The target was a BldC family transcriptional regulator from Micrococcales: MPQTPHPQLLTSGEVAEIFRVNPRTVRRWAEAGTLSSIRTVGGHFRYDRLEVENLLEGGREEQDPGA

The starting antibody Fv, numbered sequentially along each of VH and VL, was: VH: EVQLQQSGPELVRPGASMKISCKASGYTFTSYVMNWVKQSHGKNLEWIGLIRPFYGTTSYNQKFKGKATLTVDKSSSTAYMELLSLTSEDSAVYYCARRRLYGGAVVFGDYWGQGTTLTVSS VL: QAVVTQESALTTSPGETVTLTCRSSTGAITDDHNANWVQEKPDHLFTGLIGGTSVRVPGVPARFSGSLIGDKAALTITGAQTEDEAIYFCALLYNNLAVFGGGTKLTVL

The predicted pose of the binder on its target:
């Protein structure tokens, strides 16, 4: 149940552009359960923008500490 | 420093329920998926399920549907697993493990909790 | 569900190269299976080594590498060390499941 009325859904291609990976990598993430996916009537997968952006923030936090 | 601190060992009677906690520190809790794993007899690992803390959505191994319930408390950065209707088959060590994306790769658990031993005795 | 099979035990010596394998009952393992390798040392000390078939987790020594060899996922330890004595699990992550192998006990004598 969303707290805000703006379910912006992204395609695999759009997610791939945000993370700078190819779309096949996004599918692997979805198949592994890393992202919730929403199936359209046509059988295509969509991803919640806020969840995707939250995962990106996690990636930005990880610094390479030199170890 | 990333840490996952689990609650201590438990001895419970058959038929009871119990809840294991996994307190995360050293990172943004809501940005990482949390896995839960059962280790039986000090060897076999089984994936129980995962929780995505941002919305609290879950995915379960079918074997553990109805046995395990995964939740989070975002304000305390703590993941929980409740085990229901305990039997001797539930005696095991249980782990939380932080999932990570690195270089496009899915890492099942770059950090693991220390484990919670559950003993179910009559 | 798939059964994921590993060697039950392997023995090596310090300085040697050893390869552990991981096979799925459902067919060839590919990059779409997101193969992972996890190390268990005594007293339940678990460490993630490899994800996405071949990507080393930061901080993992370079002697550990992951690959696909034929139909199997593989973990290779090039120049094994005594502290590498441990149990190694593979896990396949696909179809919204994670499936572990039975683990390989590696002895380094």
């Amino acid at each position: 149940m969303p707290q805000t009325p703006h379910p912006q859904l992204l395609t695999s291609g759009e997610v791939a552009e945000i993370f700078r990976v190819n779309p096949r990598t996004v599918r692997r993430w979805a198949e592994a359960g890393t992202l919730s996916s929403i199936r359209t009537v046509g059988g295509h997968f969509r991803y919640d923008r806020l969840e995707v952006e939250n995962l990106l923030e996690g990636g930005r936090e990880e610094q390479d500490p030199g170890a | 420093e990333v840490q996952l601190q689990q609650s201590g060992p438990e001895l419970v009677r058959p038929g009871a329920s119990m809840k294991i906690s996994c307190k995360a520190s050293g990172y943004t809790f809501t940005s990482y998926v949390m896995n839960w794993v059962k280790q039986s007899h000090g060897k076999n690992l089984e994936w129980i399920g995962l929780i995505r803390p941002f919305y609290g959505t879950t995915s379960y191994n079918q074997k553990f549907k109805g046995k395990a319930t995964l939740t989070v408390d975002k304000s305390s950065s703590t993941a929980y697993m409740e085990l229901l209707s305990l039997t001797s088959e539930d005696s095991a060590v249980y782990y939380c493990a932080r999932r990570r994306l690195y270089g496009g790769a899915v890492v099942f658990g770059d950090y693991w909790g220390q484990g919670t031993t559950l003993t179910v005795s009559s | 569900q798939a059964v994921v099979t590993q060697e039950s035990a392997l023995t090596t010596s310090p300085g040697e190269t050893v390869t552990l394998t991981c096979r799925s009952s459902t067919g060839a393992i590919t990059d779409d299976h997101n193969a992972n390798w996890v190390q268990e040392k005594p007293d339940h000390l678990f460490t993630g080594l490899i994800g996405g078939t071949s990507v080393r987790v930061p901080g993992v020594p370079a002697r550990f590498s992951g690959s696909l060899i034929g139909d199997k996922a593989a973990l290779t330890i090039t120049g094994a060390q005594t502290e590498d004595e441990a149990i190694y699990f593979c896990a396949l992550l696909y179809n919204n499941l994670a499936v572990f192998g039975g683990g390989t006990k590696l002895t380094v004598l």

All structures and binding effects described here were predicted by computation, and none was measured in an experiment.

Carrying VL N34R, the binder was predicted to be severely impaired in binding relative to the parent sequence, the best design available at the time. In CDR-L1, the asparagine had formed a hydrogen bond to the backbone of target R28. With arginine in its place, the antibody could not be positioned reliably on the target. A long, positively charged side chain was plausibly hard to accommodate beside a target arginine, and the mutation was discarded.

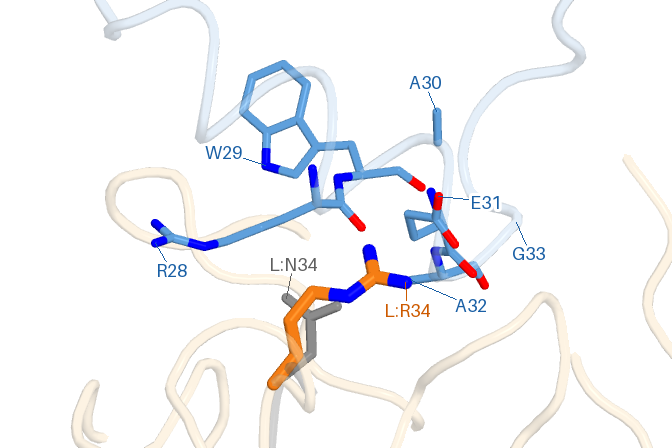
VL N34R laid onto the parent pose near target R28 to G33, with the old side chain in gray, the new one in orange and target residues in blue. The close-ups each come from a single predicted structure, whose polar contacts are dashed; the text counts only contacts that most of the models share.

Swapped into the parent sequence, VL Y94D impaired modelled binding to the target. This CDR-L3 tyrosine had only grazed target E31, yet the aspartate variant yielded no dependable binding geometry. So little direct contact was at stake that repulsion from target E31, or a disturbance of the loop itself, seemed the likelier cause. The tyrosine was retained.

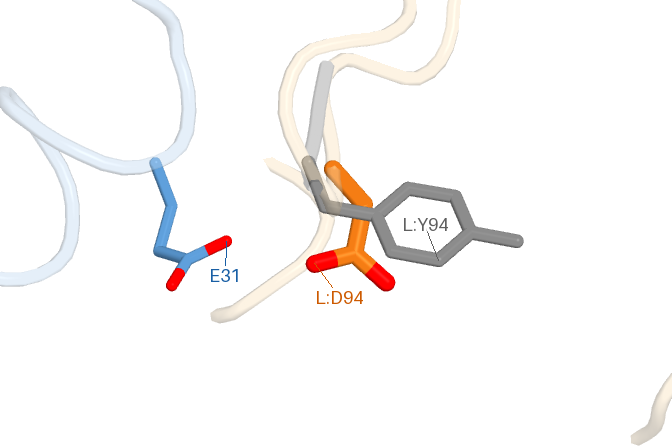
VL Y94D beside target E31.

In the VL L93I variant, predicted recognition of the target was about equal to that of the parent sequence. Isoleucine rested against target A32 as leucine had, suggesting that either aliphatic isomer could cover this small nonpolar side chain from CDR-L3. The hydrogen bond from VL N34 to the backbone of target R28 disappeared without evident cost. The mutation was not adopted.

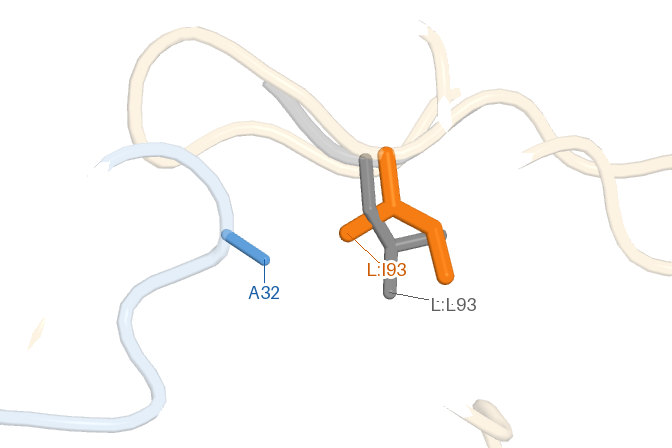
VL L93I beside target A32.

The computed affinity conferred by VH Y32E/F54R/L101Y with VL D32N trailed that of the parent sequence by a wide margin. VH Y32 in CDR-H1 had packed against and hydrogen-bonded to target G58 and E62, while VH F54 in CDR-H2 had lain across target L50, E51 and N54. VH L101 in CDR-H3 had contacted target W29 and T34, and VL D32 in CDR-L1 had formed salt bridges with target R24 and R28. The variant gave no trustworthy model of the complex and was dropped. Because charge and shape changed in several loops at once, the loss could not be assigned to any one mutation.

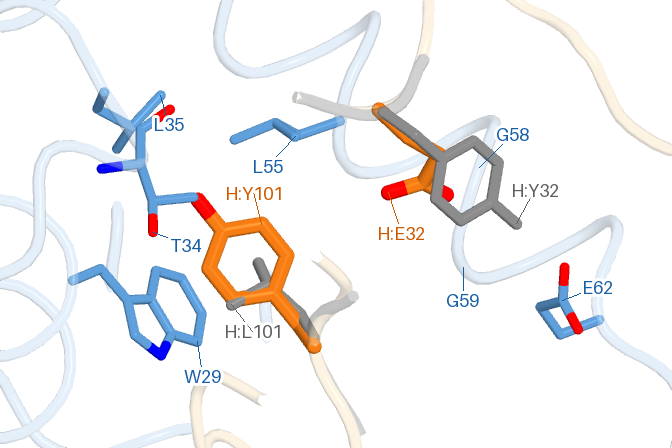
VH Y32E/L101Y laid onto the parent pose, with target W29, T34, L55, G58 and E62.

For VH Y32Q, the prediction was that binding improved. The tyrosine had packed against target G58 and E62, with hydrogen bonds to E62 and the G58 backbone, whereas glutamine merely brushed target G58 and G59. Neighbouring VH S31 also lost its hydrogen bond to the backbone of target N54. The contacts therefore did not explain the gain. This variant became the parent sequence.

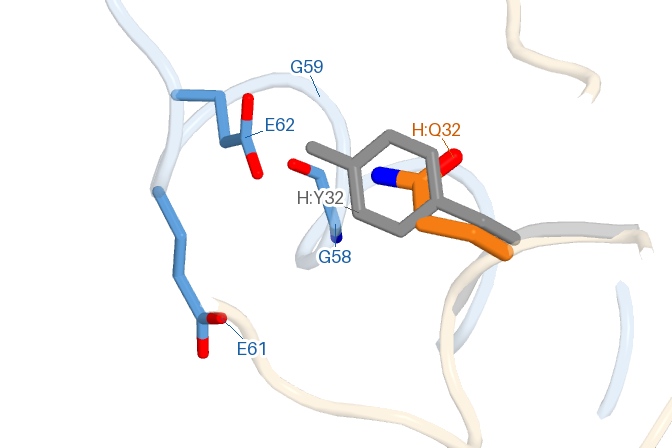
VH Y32Q with target G58, G59, E61 and E62.

With VL N95D, predicted affinity held. This CDR-L3 position hydrogen-bonded to target E31 through its main chain, and aspartate preserved the arrangement. The new carboxylate lay close to the like charge of target E31 without an apparent penalty, perhaps because recognition here depended mainly on the backbone. The parent sequence stayed as it was.

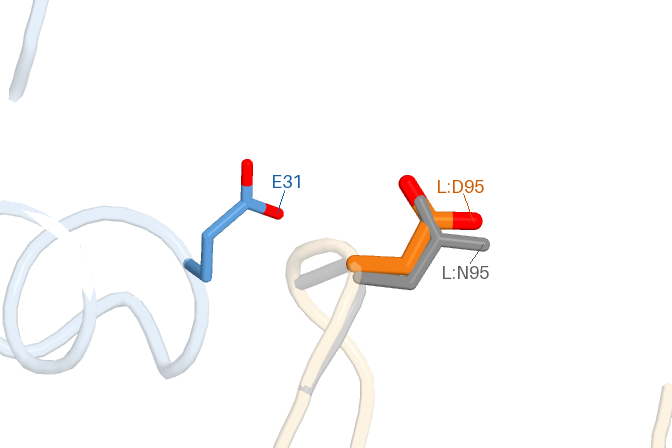
VL N95D beside target E31.

Carrying VH Y102F, the binder was essentially unchanged in modelled binding. Neither tyrosine nor phenylalanine made a persistent contact with the target from this CDR-H3 position, so removing the hydroxyl group presumably took nothing from the interface. The mutation was not carried forward.

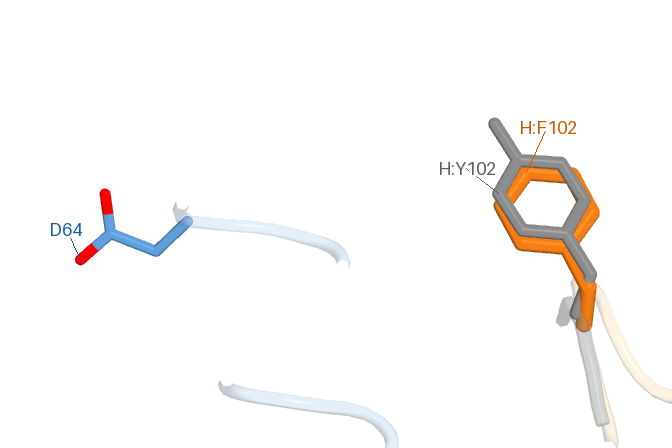
VH Y102F shown with target D64.

Introduced into the parent sequence, VH R98G/L101F with VL Y94A/N96Q did not appreciably alter predicted binding. In CDR-H3, glycine at VH 98 gave up a salt bridge to target E62. Phenylalanine at VH 101 kept the leucine's contacts with target W29 and L55 and exchanged target T34 for F19, a hydrophobic setting suited to an aromatic ring. VL A94 remained peripheral, while VL Q96 retained the main-chain hydrogen bond with target E31 and added packing against target G33.

Elsewhere, VH T30 gained a hydrogen bond to target N54 and VL D32 lost its salt bridge to target R24, amid several shifts in packing. Gains and losses may have offset one another, and none of the mutations was kept.

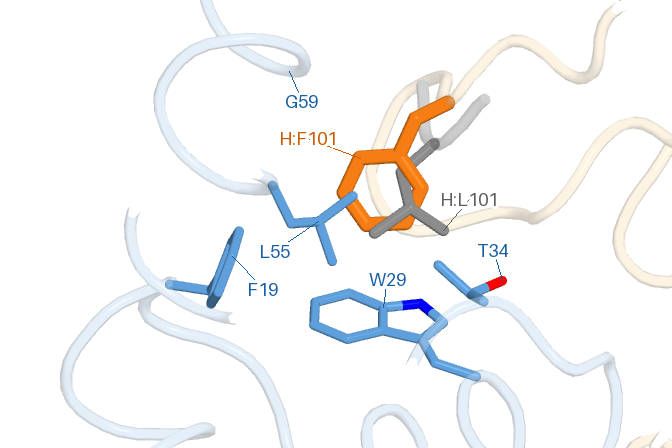
VH L101F among target F19, W29, T34, L55 and G59.

In the variant combining VH Y27G/S31A/L50H with VL N34G, computed recognition roughly matched that of the parent sequence. In CDR-H1, VH 27 stayed at the fringe near target E62, and VH A31 kept the serine's packing against target N54 while adding a hydrogen bond from its own backbone. In CDR-H2, VH H50 met target G33 as leucine had. VH T30 and R52 gained contacts, including a salt bridge from the latter to target E51, whereas VH R99 lost its hold on target T34.

Glycine at VL 34 abandoned the hydrogen bond to the backbone of target R28. Its tolerance suggested that arginine had been harmful through bulk or charge more than through loss of that bond, although the accompanying mutations could have compensated. The parent sequence was retained.

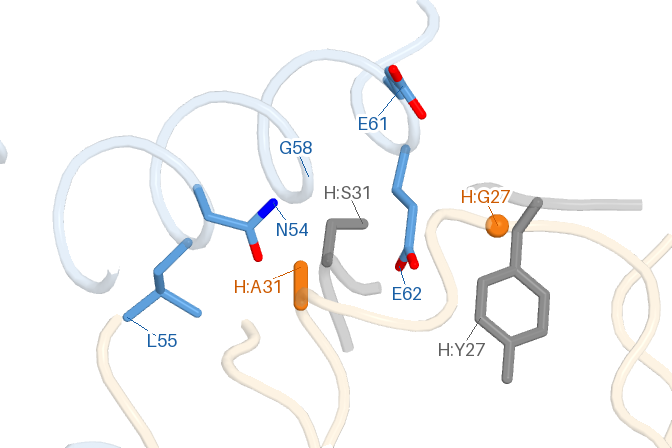
VH Y27G/S31A with target N54, L55, G58, E61 and E62.

The affinity expected from VH F54L about equalled that of the parent sequence. Leucine maintained packing against target E51 and N54 but no longer reached target L50. A smaller hydrophobic side chain thus appeared sufficient at this CDR-H2 site, though it offered no advantage and phenylalanine remained.

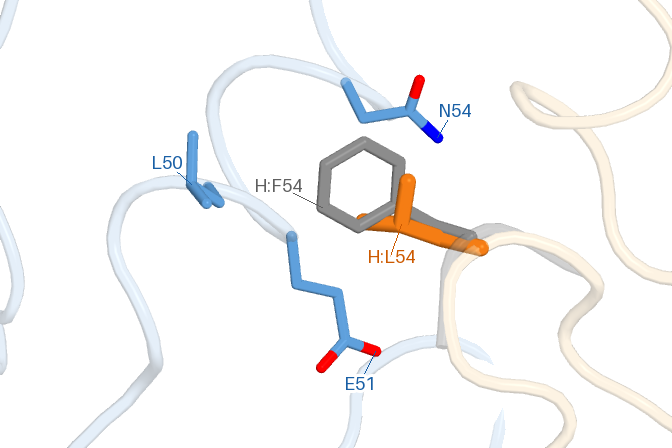
VH F54L with target L50, E51 and N54.

For VL Y94F, modelled binding held steady. Tyrosine had skimmed target E31 and A32, and phenylalanine made only glancing contact with E31. The hydroxyl seemed dispensable and, since alanine had also been tolerated in combination, the earlier cost of aspartate more probably reflected its charge or polarity than the missing ring. The mutation was set aside.

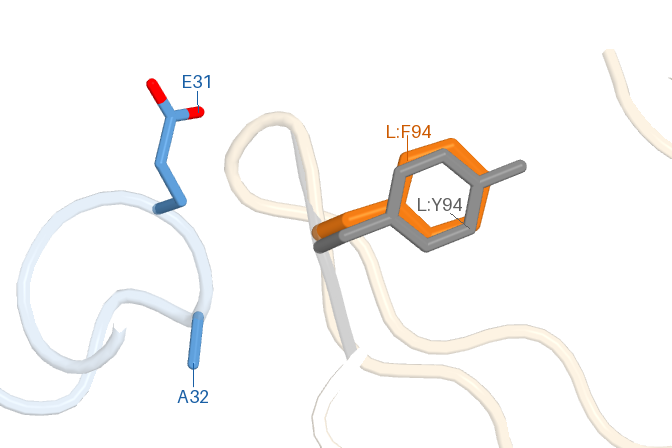
VL Y94F near target E31 and A32.

As a result of VH R99I with VL L93G/Y94N/N95Y, predicted affinity decreased sharply. VH R99 in CDR-H3 had hydrogen-bonded to target T34 and the backbone of target A32, and had also packed against T34. In CDR-L3, VL L93 had covered target A32, VL Y94 had lain at the margin, and the main chain of VL N95 had engaged target E31. No reliable complex emerged for the variant, which was rejected. Isoleucine lacks side-chain hydrogen-bond donors, and three consecutive mutations might have reshaped CDR-L3, but these explanations could not be separated.

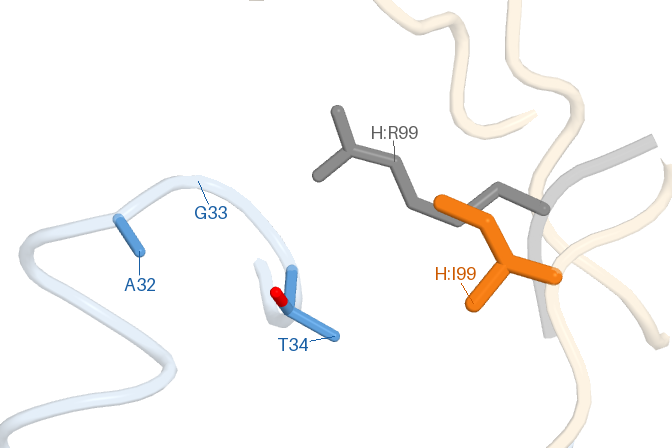
VH R99I with target A32, G33 and T34.

Carrying VL D32Y, the binder was predicted to bind about as well as the parent sequence. The aspartate's salt bridges to target R24 and R28 gave way to tyrosine packing against target R24, R27 and R28. VL N34 gained packing against target R28, while VH L50 and R99 lost contact with target G33 and T34, respectively. Aromatic rings can associate favourably with arginine side chains, which may have made up for the lost charge pairing. Aspartate was retained.

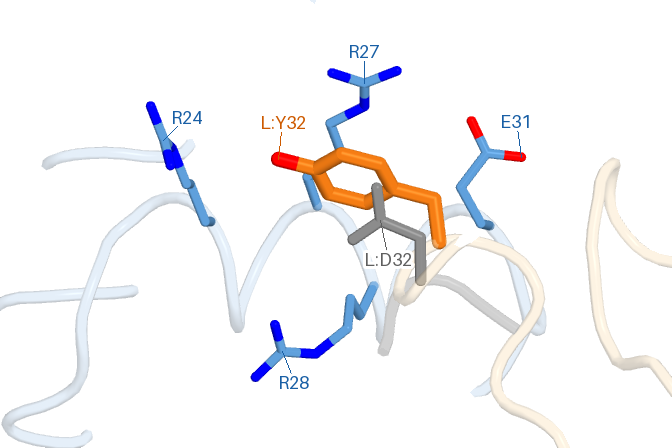
VL D32Y with target R24, R27, R28 and E31.

Swapped into the parent sequence, VH R98K boosted computed binding. Lysine preserved the salt bridge from CDR-H3 to target E62. Farther away, VH T30 gained a hydrogen bond to target N54 and VH R52 gained packing against target L35, while VH R99 lost its contacts with target T34. The shorter cation may have let the loops settle differently, but similar shifts had appeared in neutral variants, so they did not fully explain the gain. This variant, bearing VH Y32Q/R98K, became the parent sequence.

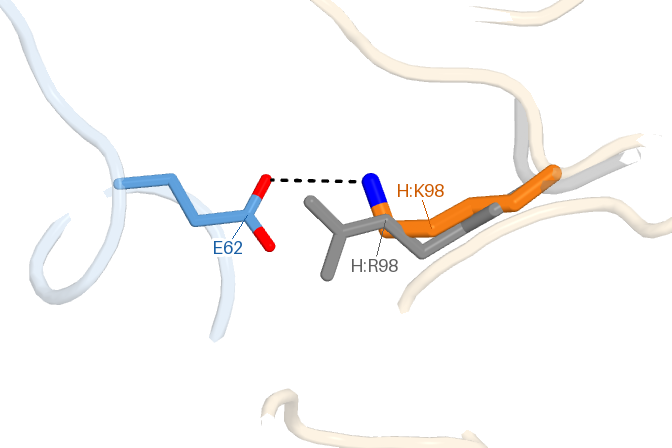
VH R98K beside target E62.

The predicted affinity conferred by VH Y102I/G103A with VL D32G/L97I fell far below that of the parent sequence. The two CDR-H3 positions had no lasting target contact before or after mutation, and VL 97 in CDR-L3 remained at the edge of target E31. The clearest change was at VL 32, where glycine lost the salt bridges to target R24 and R28 and scarcely reached R28. New contacts from VH T57 to target S36, and from VH R99 to target A32 and T34, did not offset the damage. Leaving the target arginines without an acidic or aromatic partner at VL 32 was a plausible cause, although an altered CDR-H3 conformation could also have contributed. The variant was discarded.

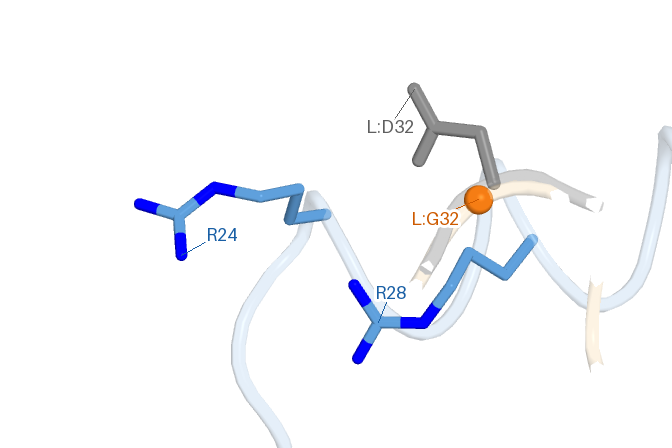
VL D32G with target R24 and R28.

For VH T28A/Q32Y/R99Q with VL N95D, modelled binding improved over the parent sequence. In CDR-H1, alanine at VH 28 surrendered a hydrogen bond to target E61. The restored VH Y32 replaced the glutamine's marginal contact with packing against target L55, G58 and E62 and hydrogen bonds to the backbone of target G58 and G59. VH Q99 kept the arginine's hydrogen bond to the backbone of target A32 and added hydrogen bonding and packing with target T34. VL D95 preserved the main-chain bonds to target E31.

Nearby, VH S31 exchanged packing for hydrogen bonding with target N54, and VH R100 lost a bond to the backbone of target E62. No single mutation could be credited, particularly as VL N95D alone had been neutral and removing VH Y32 had earlier been favourable. The value of that tyrosine may have depended on its neighbours. All four mutations were kept.

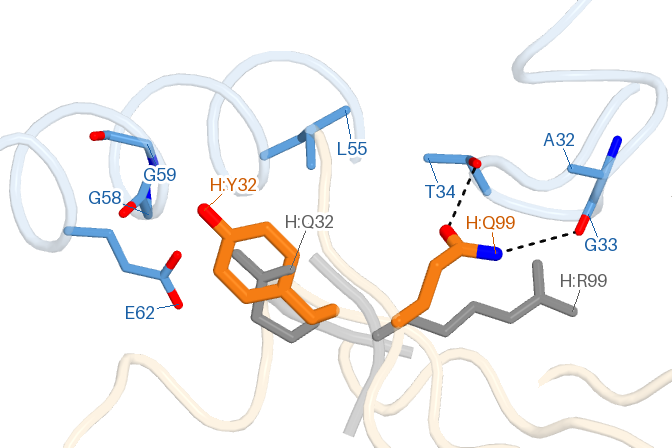
VH Q32Y/R99Q with target A32, T34, L55, G58, G59 and E62.

This last variant was the best overall, with a confidently modelled interface and predicted binding far better than that of the starting Fv. Because VH 32 had returned to tyrosine, its net mutations were VH T28A/R98K/R99Q and VL N95D.

Its sequence was: VH: EVQLQQSGPELVRPGASMKISCKASGYAFTSYVMNWVKQSHGKNLEWIGLIRPFYGTTSYNQKFKGKATLTVDKSSSTAYMELLSLTSEDSAVYYCAKQRLYGGAVVFGDYWGQGTTLTVSS VL: QAVVTQESALTTSPGETVTLTCRSSTGAITDDHNANWVQEKPDHLFTGLIGGTSVRVPGVPARFSGSLIGDKAALTITGAQTEDEAIYFCALLYDNLAVFGGGTKLTVL

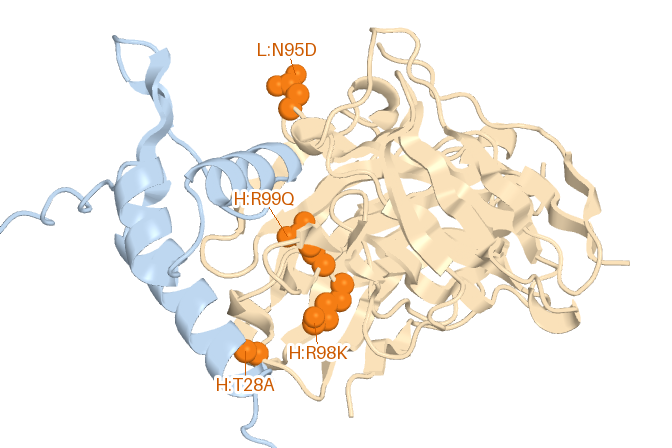
The final complex, with the target in pale blue, the binder in pale orange and the side chains that differ from the start as orange spheres.

Taken together, the predictions favoured a binder that combined nonpolar packing with hydrogen bonds to the target backbone from R28 to G33. Hydrophobic side chains at VH 101, VH 106 and VL 93 covered target W29, A32 and L55, with isoleucine accepted at VL 93 and, in combination, phenylalanine at VH 101. Hydrogen bonds came from polar residues at VH 52, VH 99 and VL 34, and from the main chain of VH G104, VL 95 and VL 96. Along target D48 to E62, the favoured design placed a hydrophobic residue at VH 54, tyrosine at VH 55 and small polar residues at VH 30 and 31. Either tyrosine or glutamine served at VH 32, depending on the surrounding sequence.

At the charged parts of the site, the predictions preferred lysine to arginine at VH 98, opposite target E62, and accepted aspartate or tyrosine at VL 32, against the target arginines. They disfavoured arginine at VL 34 and aspartate at VL 94. Less certainly, since the evidence came from combined mutations, they also argued against glycine or asparagine at VL 32, new charges at VH 32 and VH 54, and a nonpolar VH 99 together with extensive remodelling of CDR-L3.